# Fitting a nanobody to a surface of strands and loops

The site poses a problem of mixed chemistry: hydrophobic side chains lie among charged groups and exposed backbone. A binder has to cover the greasy parts without taking water from polar atoms and leaving them unpaired. The target is a gamma-butyrobetaine hydroxylase-like N-terminal domain-containing protein from Pseudomonadota.

Target sequence, possibly one domain of the protein: MTKTGIPIPTAIKLHQKSQQLEVTFPGNSYLLPYEYLRVFSPSAEVRGHGNQEMTLIGGKKNVQITDIEAVGRYAIKLTFDDGHDSGLYTWQTLYELGRDYQTNWHQYLKRLEAAGLARSNDTSVKTFHPKHRD

Starting nanobody: QVQLVESGGGLVQAGGSLRLSCAASGSTEDFILMGWYRQAPGKQRELVATIFSEGSPKYADSVKGRFTISRDNAKNTVYLQMNSLKPEDTAVYYCRHLEFELGGAKEYWGQGTQVTVSS

Computed backbone of the complex, before any changes:
């Protein structure tokens, strides 16, 4: 437990094969996919302002994290292989992303489908209908 | 306090090999990454190789296939095996260590070790 009431991780690990960031808090551990971190980046470019919806970003299924910087003692900056490095992930942000993963991810996938965007860099979404008749 | 001491630099002919070492005294076992950066005269410091906690290593394109980063968990030491050295590899090589301490993440840098590759 922190002196300020903000949870502080006890460990951060990068799982490059599974493309996940593991953040361990006292009593909780979260596996955060790199794609999720990228499309929910706490940058102004993604989060917007006021009542604006978050910017919908597709095509990040295989994004990698190439570097990490410590920013003060309360955050990390993640550098992704698409050049995105403007998101500052505070401990509170990482905790909230972990806590809300299921809800956030389901809503994101619905938004992608509604917009005709894909998680991959494929510029088209192909809809296959099952071969049927009998 | 974490202190990083690099060693293993020197003068070598093109095509030769060197092994750099970086020992981290005062470090915990909860590092986020360890790595090597280099800076040639008049140029910006650039990434050479990193090894993340429990992850595969990452390499700059210019060294991929020639350099190998590894670690000794028991000694909290990271190594850079440099093979097929080229004059363009001439630089001061710096060790970098990012880990958790009480209150958050903190970054440490070594003093650097000179690598000179003659043609």

Residues are numbered sequentially along each chain, not by an antibody scheme. Every verdict on binding comes from a predicted interface, so structures and outcomes alike are computed, not measured.

At the start, the nanobody's CDR1 loop rests on the target's Ile12 and Ile68, CDR2 lies along Leu14 to Gln16 and Thr66, and CDR3 reaches Pro9, Asp67, Arg73 and Trp91. Each mutant is made from the best design so far, the incumbent, and compared with it.

## CDR1 and CDR3 over the target's strands

What does I32V, in CDR1, do to the starting design?

The modelled interface deteriorates. Ile32 rests against the target's Ile12, and valine keeps its branched shape with one carbon fewer. Shorter reach may be the cause, but the mutant cannot be placed reliably on the target, so its contacts are unknown.

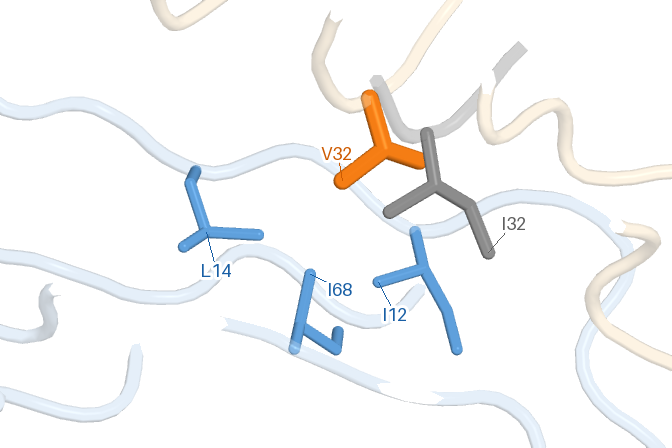
I32V is shown with target Ile12, Leu14 and Ile68, the old side chain in gray, the new one in orange and target residues in blue. Each close-up shows one of several predicted models, with close polar atoms joined by dashes; the text counts only contacts that most of the models share.

How does L33M+A105S, spanning CDR1 and CDR3, compare?

It comes out behind in the prediction. Leu33 lies against the target's Ile68, while Ala105 only grazes residues including Ala70 and Trp91. Methionine is more flexible and serine more polar, so either could loosen the fit, although there is no dependable model to show it.

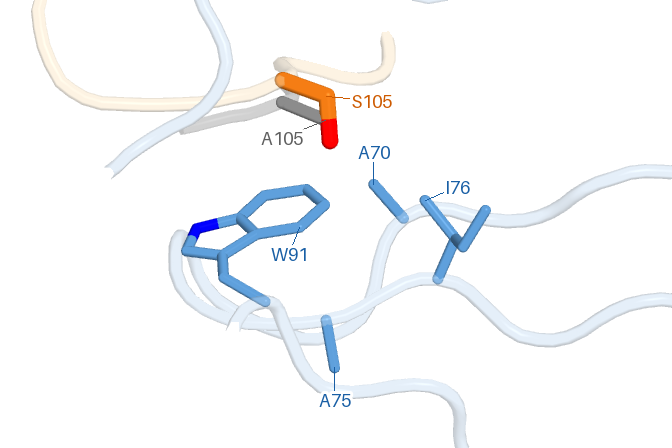
A105S is shown near target Ala70, Ala75, Ile76 and Trp91.

What follows from larger side chains in the same loops, with I32Y+F100W?

The modelled interface deteriorates here too, and the binder's position becomes uncertain. Ile32 meets the target's Ile12, and Phe100 sits among Pro9, Ala11, Ile12 and Trp91. The bigger rings may crowd this shared patch, but neither can be blamed alone.

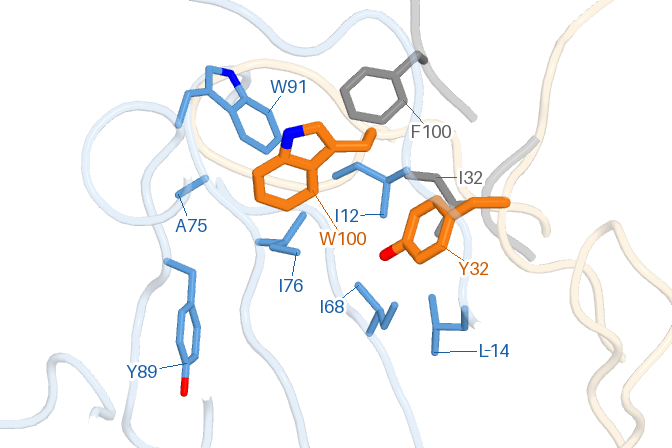
I32Y and F100W, laid onto the earlier pose, appear with target residues including Ile12, Ile68 and Trp91.

## The CDR2 and CDR3 flanks

Where does E54I+G104S stand against the incumbent?

Far behind in the prediction, with no trustworthy placement. Glu54 in CDR2 leans on the target's His15, and isoleucine removes its capacity for polar side-chain contacts. Gly104 in CDR3 merely brushes the target's Arg73 and Trp91, but serine might restrict the loop's shape.

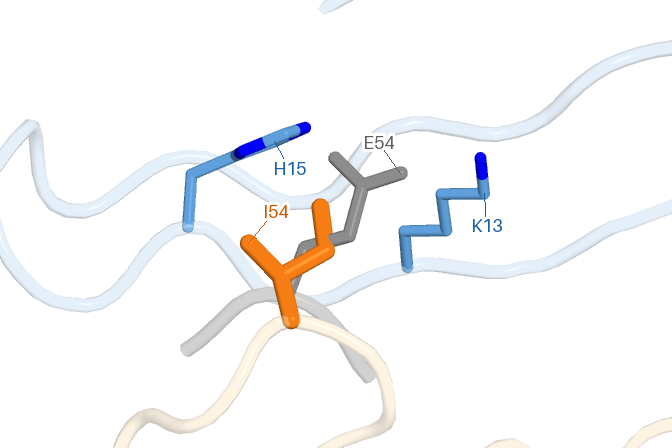
E54I is overlaid on the earlier pose beside target Lys13 and His15.

What happens when K58N+E107Q turns two charges into neutral amides?

The modelled interface improves greatly, and this mutant becomes the incumbent. Lys58 in CDR2 hardly reaches the target, whereas Asn58 settles against its Thr66. Glu107 in CDR3 has no lasting contact, whereas Gln107 lies on the target's Ala70 and hydrogen-bonds to its backbone. The binder's Tyr37 and Glu54 also gain packing, on Asp67 and Gln16 respectively. Amides are plausibly easier than charges to bury against a strand, though the two share the credit.

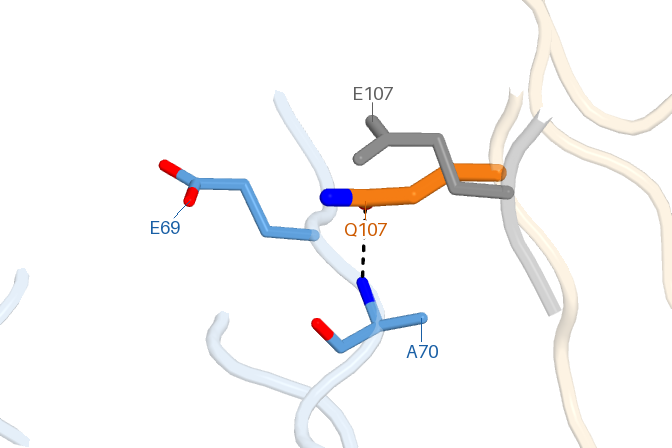
E107Q is shown with target Glu69 and Ala70.

How does the new incumbent respond to F52D+E54P in CDR2?

Its modelled interface deteriorates sharply. Phe52 spans the target's Leu14, Gln16 and Thr66, but Asp52 reaches only Gln16. Glu54, which now packs against Gln16 and hydrogen-bonds to its backbone, gives way to a proline with no sustained contact. Both losses probably contribute.

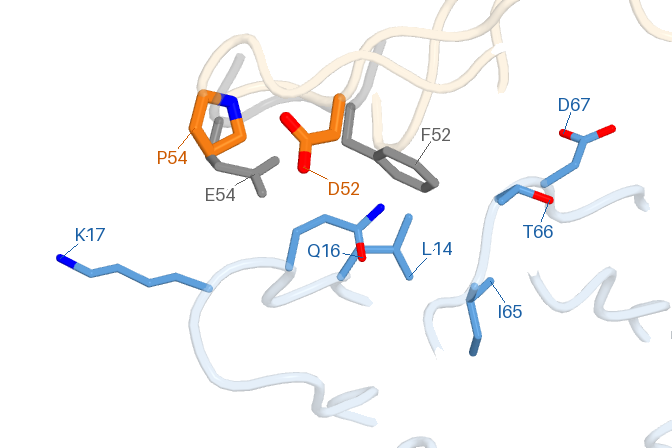
F52D and E54P appear with target residues including Leu14, Gln16 and Thr66.

## Around the target's Thr66, Asp67 and Ile68

What is the effect of L33D+K106Q, in CDR1 and CDR3?

The mutant comes out far behind in the prediction. Gln106 replaces a like-charge encounter with the target's Arg73 by a hydrogen bond, which looks helpful. However, Asp33 gives up leucine's contact with Ile68 and puts a negative charge beside the target's Asp67. The binder's Arg96 loses its salt bridge to that aspartate, and Thr50 and Gln107 lose hydrogen bonds to the target's backbone. Repulsion from Asp33 seems the likeliest cause, and new contacts from Ile32 and Asn58 do not compensate.

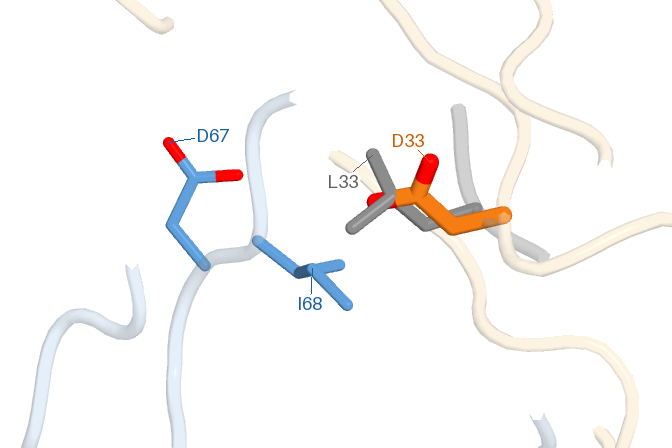
L33D is shown beside target Asp67 and Ile68.

How do the close chemical relatives in F52Y+N58D fare?

The modelled interface deteriorates greatly, leaving no credible arrangement to inspect. Both original CDR2 residues touch the target's Thr66. Tyrosine's added hydroxyl may fit poorly there, or Asp58 may be unwelcome near a strand that carries Asp67.

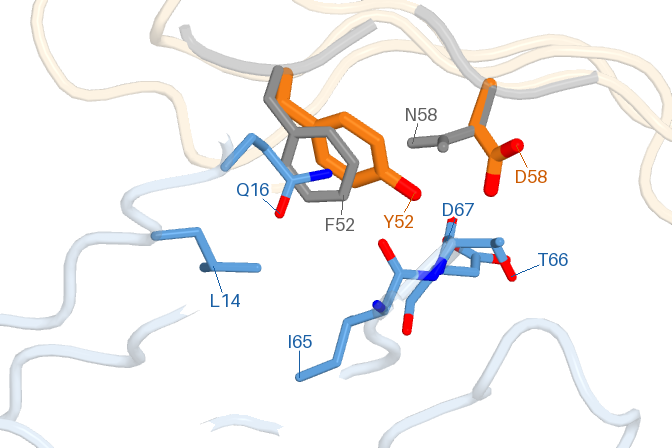
F52Y and N58D are laid onto the earlier pose near target Leu14, Gln16, Thr66 and Asp67.

What do two serines, F52S+R96S, make of this region?

They put the mutant behind in the prediction. Ser52 only skims the target's Leu14 and Gln16. In CDR3, Ser96 keeps neither arginine's salt bridge to Asp67 nor its hydrogen bond to the Ile68 backbone. The binder's Glu54 trades packing on Gln16 for contacts with His15, and Gln107 loses packing on Ala70. Serine appears too short for either role.

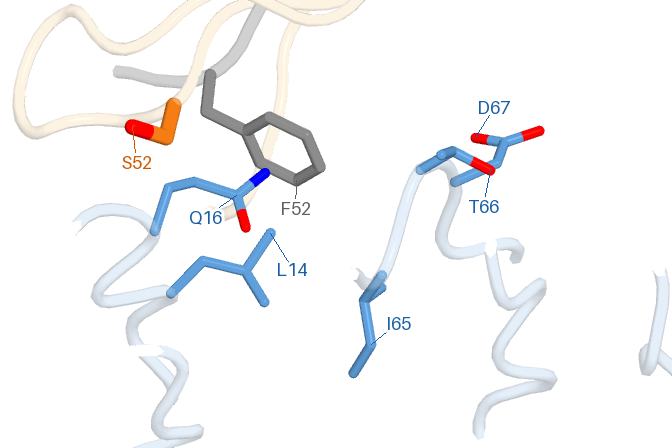
F52S is shown with target residues including Leu14, Gln16 and Thr66.

## The target's loops at Gln16 and Arg73

What comes of S56G+G104R, in CDR2 and CDR3?

It comes out far ahead in the prediction, and both substitutions are carried forward. Gly56 largely surrenders serine's contact with the target's Gln16. Nearby, the binder's Glu54 exchanges its earlier Gln16 contacts for a backbone-to-backbone hydrogen bond and also bonds to His15, while Phe52 gains Ile68. Arg104 lies against the target's Arg73, which glycine scarcely reaches, despite their like charges. Glycine may let CDR2 settle, and arginines can stack, but the pair does not reveal which matters more.

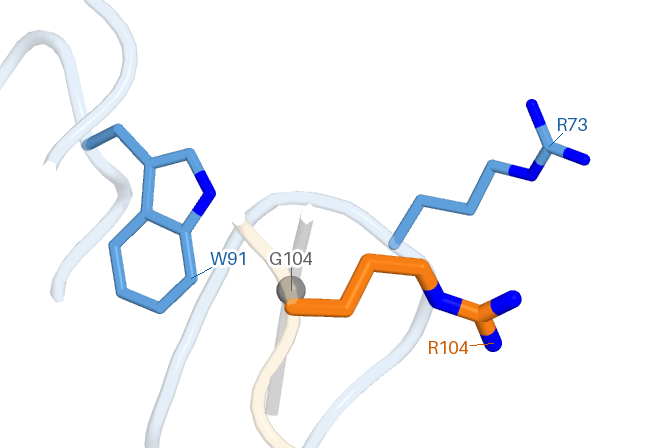
G104R is shown with target Arg73 and Trp91.

And if the same positions change again, with G56Y+R104K?

The prediction is about level, so the incumbent stays. Tyr56 adds packing on the target's Gln16 and Lys17, while Lys104 remains against Arg73 and also touches Tyr74. The binder's Leu33 gains contact with Asp67, but Glu54 reverts to its previous contacts. The gains and losses may cancel, and glycine is evidently not the only workable residue at 56.

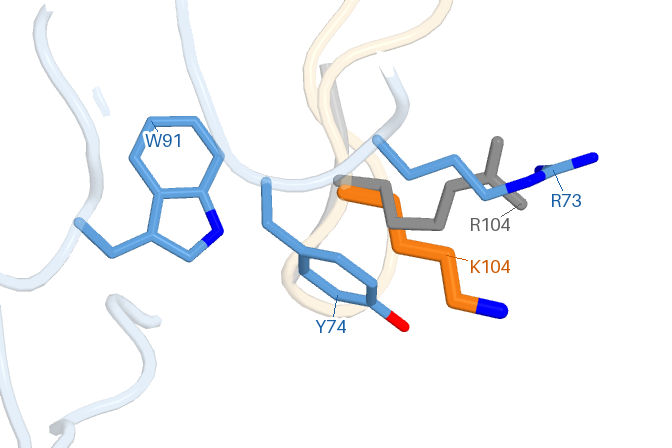
R104K is shown near target Arg73, Tyr74 and Trp91.

## The polar contacts of CDR2

Which way does E54Y+N58S move the prediction?

The mutant falls far behind and finds no well-defined position. Glu54 hydrogen-bonds to the target's His15 and, backbone to backbone, to Gln16, while Asn58 rests on Thr66. A bulky ring could disturb those bonds, and the shorter serine could lose the packing.

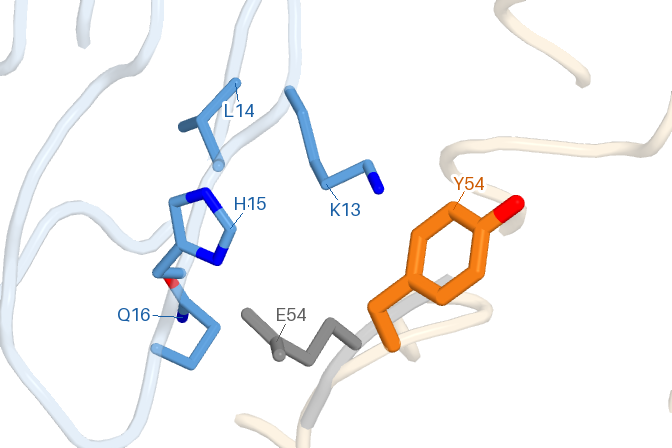
E54Y is superimposed on the earlier pose with target Lys13, Leu14, His15 and Gln16.

What about T50K+G103M, which lengthens a residue in both CDR2 and CDR3?

The modelled interface deteriorates severely. Thr50 hydrogen-bonds to the backbone of the target's Thr66, and Gly103 uses its own backbone to bond to Trp91. Such close approaches may leave little room for long side chains, though the mutant's placement is too uncertain to confirm a clash.

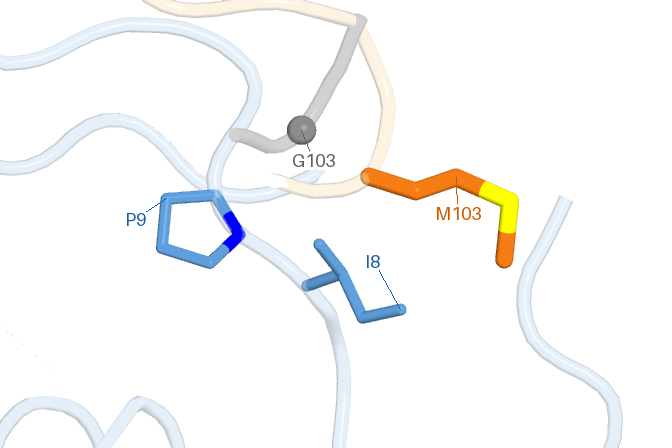
G103M is shown near target Ile8 and Pro9.

How do the neighbouring CDR2 substitutions E54N+G55K turn out?

They come out far behind in the prediction. Asn54 loses both of glutamate's hydrogen bonds and only brushes the target's Leu14 and Gln16. Lys55 makes fuller contact with Gln16 than glycine does, apparently too little to compensate. Losing glycine's flexibility may also alter the turn.

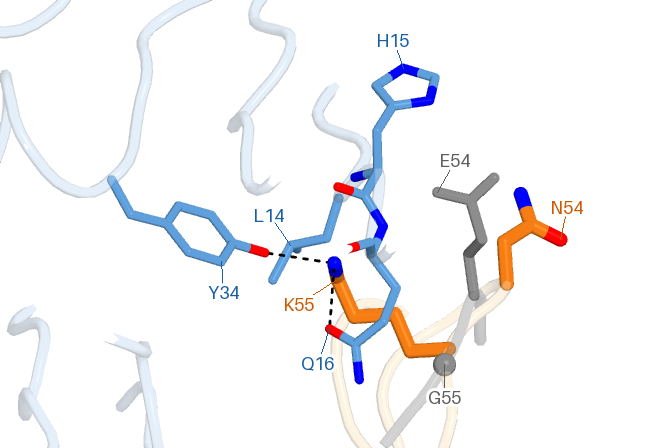
E54N and G55K appear with target Leu14, His15, Gln16 and Tyr34.

## CDR3 and its surroundings

What results from N58Y+F100E, pairing a CDR2 change with one in CDR3?

The modelled interface deteriorates greatly, and no reliable complex emerges. Phe100 covers the target's Pro9 to Ile12 and Trp91, a mostly nonpolar patch where a carboxylate would probably be costly to bury. Tyrosine may separately disrupt the fit of Asn58 against the target's Thr66.

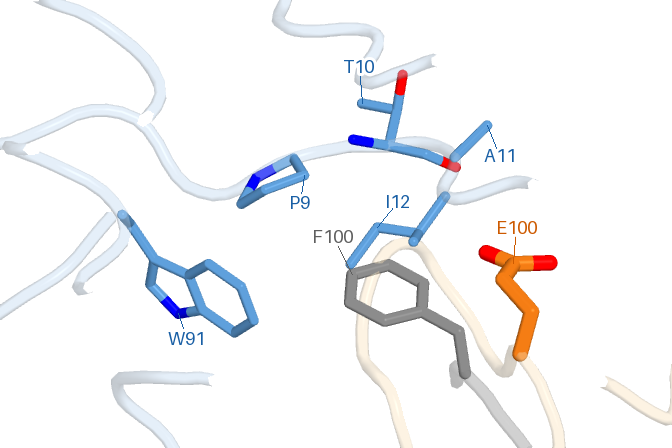
F100E is shown with target Pro9, Thr10, Ala11, Ile12 and Trp91.

What does E99V, one position earlier in CDR3, do on its own?

The modelled interface improves, making this mutant the incumbent. Neither Glu99 nor Val99 holds a steady contact with the target, so direct contacts do not explain the gain. Elsewhere, the binder's Ile32 reaches Ile68, and Glu54 gains packing on Lys13 while losing its hydrogen bond to His15. Valine may act indirectly by shaping CDR3.

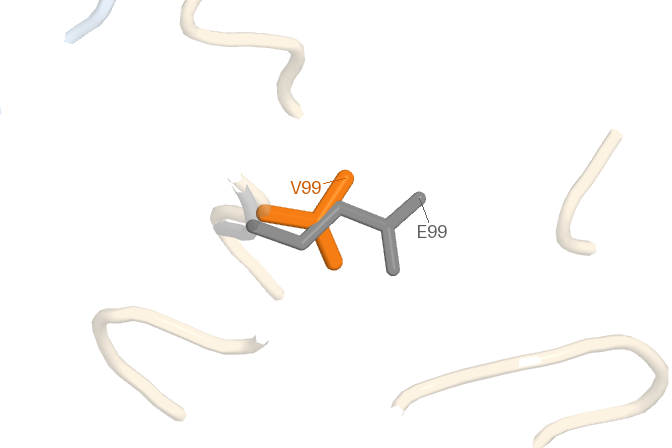
E99V is shown with no target residue close enough to be drawn.

## The whole interface

The best design carries S56G+K58N+E99V+G104R+E107Q. It comes out far ahead of the start in the prediction, and its interface is modelled with confidence.

Final sequence: QVQLVESGGGLVQAGGSLRLSCAASGSTEDFILMGWYRQAPGKQRELVATIFSEGGPNYADSVKGRFTISRDNAKNTVYLQMNSLKPEDTAVYYCRHLVFELGRAKQYWGQGTQVTVSS

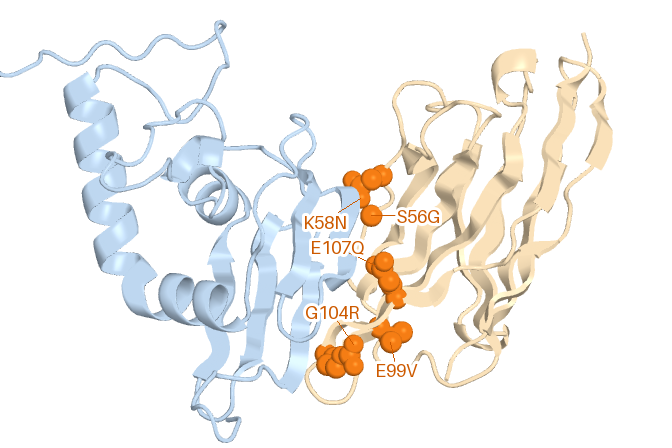
The final complex has the target in pale blue, the binder in pale orange and the side chains that differ from the start as orange spheres.

The predictions favor a hydrophobic centre: binder Ile32, Leu33 and Leu98 over the target's Ile12, Ile68 and Ala70, flanked by Phe52 beside Leu14 and Phe100 beside Trp91. They also favor polar partners along the target's strand from Thr66 to Ala70. The binder's Arg96 and Tyr37 pair with Asp67; Thr50, Arg96 and Gln107 bond to the backbone; and Asn58 rests on Thr66.

At the edges, the favored binder has neutral amides at 58 and 107 and keeps glutamate at 54, where every mutant with a replacement falls far behind. Positions 56 and 104 allow more choice, since glycine with arginine and tyrosine with lysine fare alike. Valine is preferred to glutamate at 99.

Most substitutions come in pairs, so warnings about single positions are inferences. Within that limit, the predictions argue against new acidic side chains near the target's Asp67 or on its nonpolar patches, against shrinking or enlarging the binder's central hydrophobic residues, and against long side chains where Thr50 and Gly103 approach the target.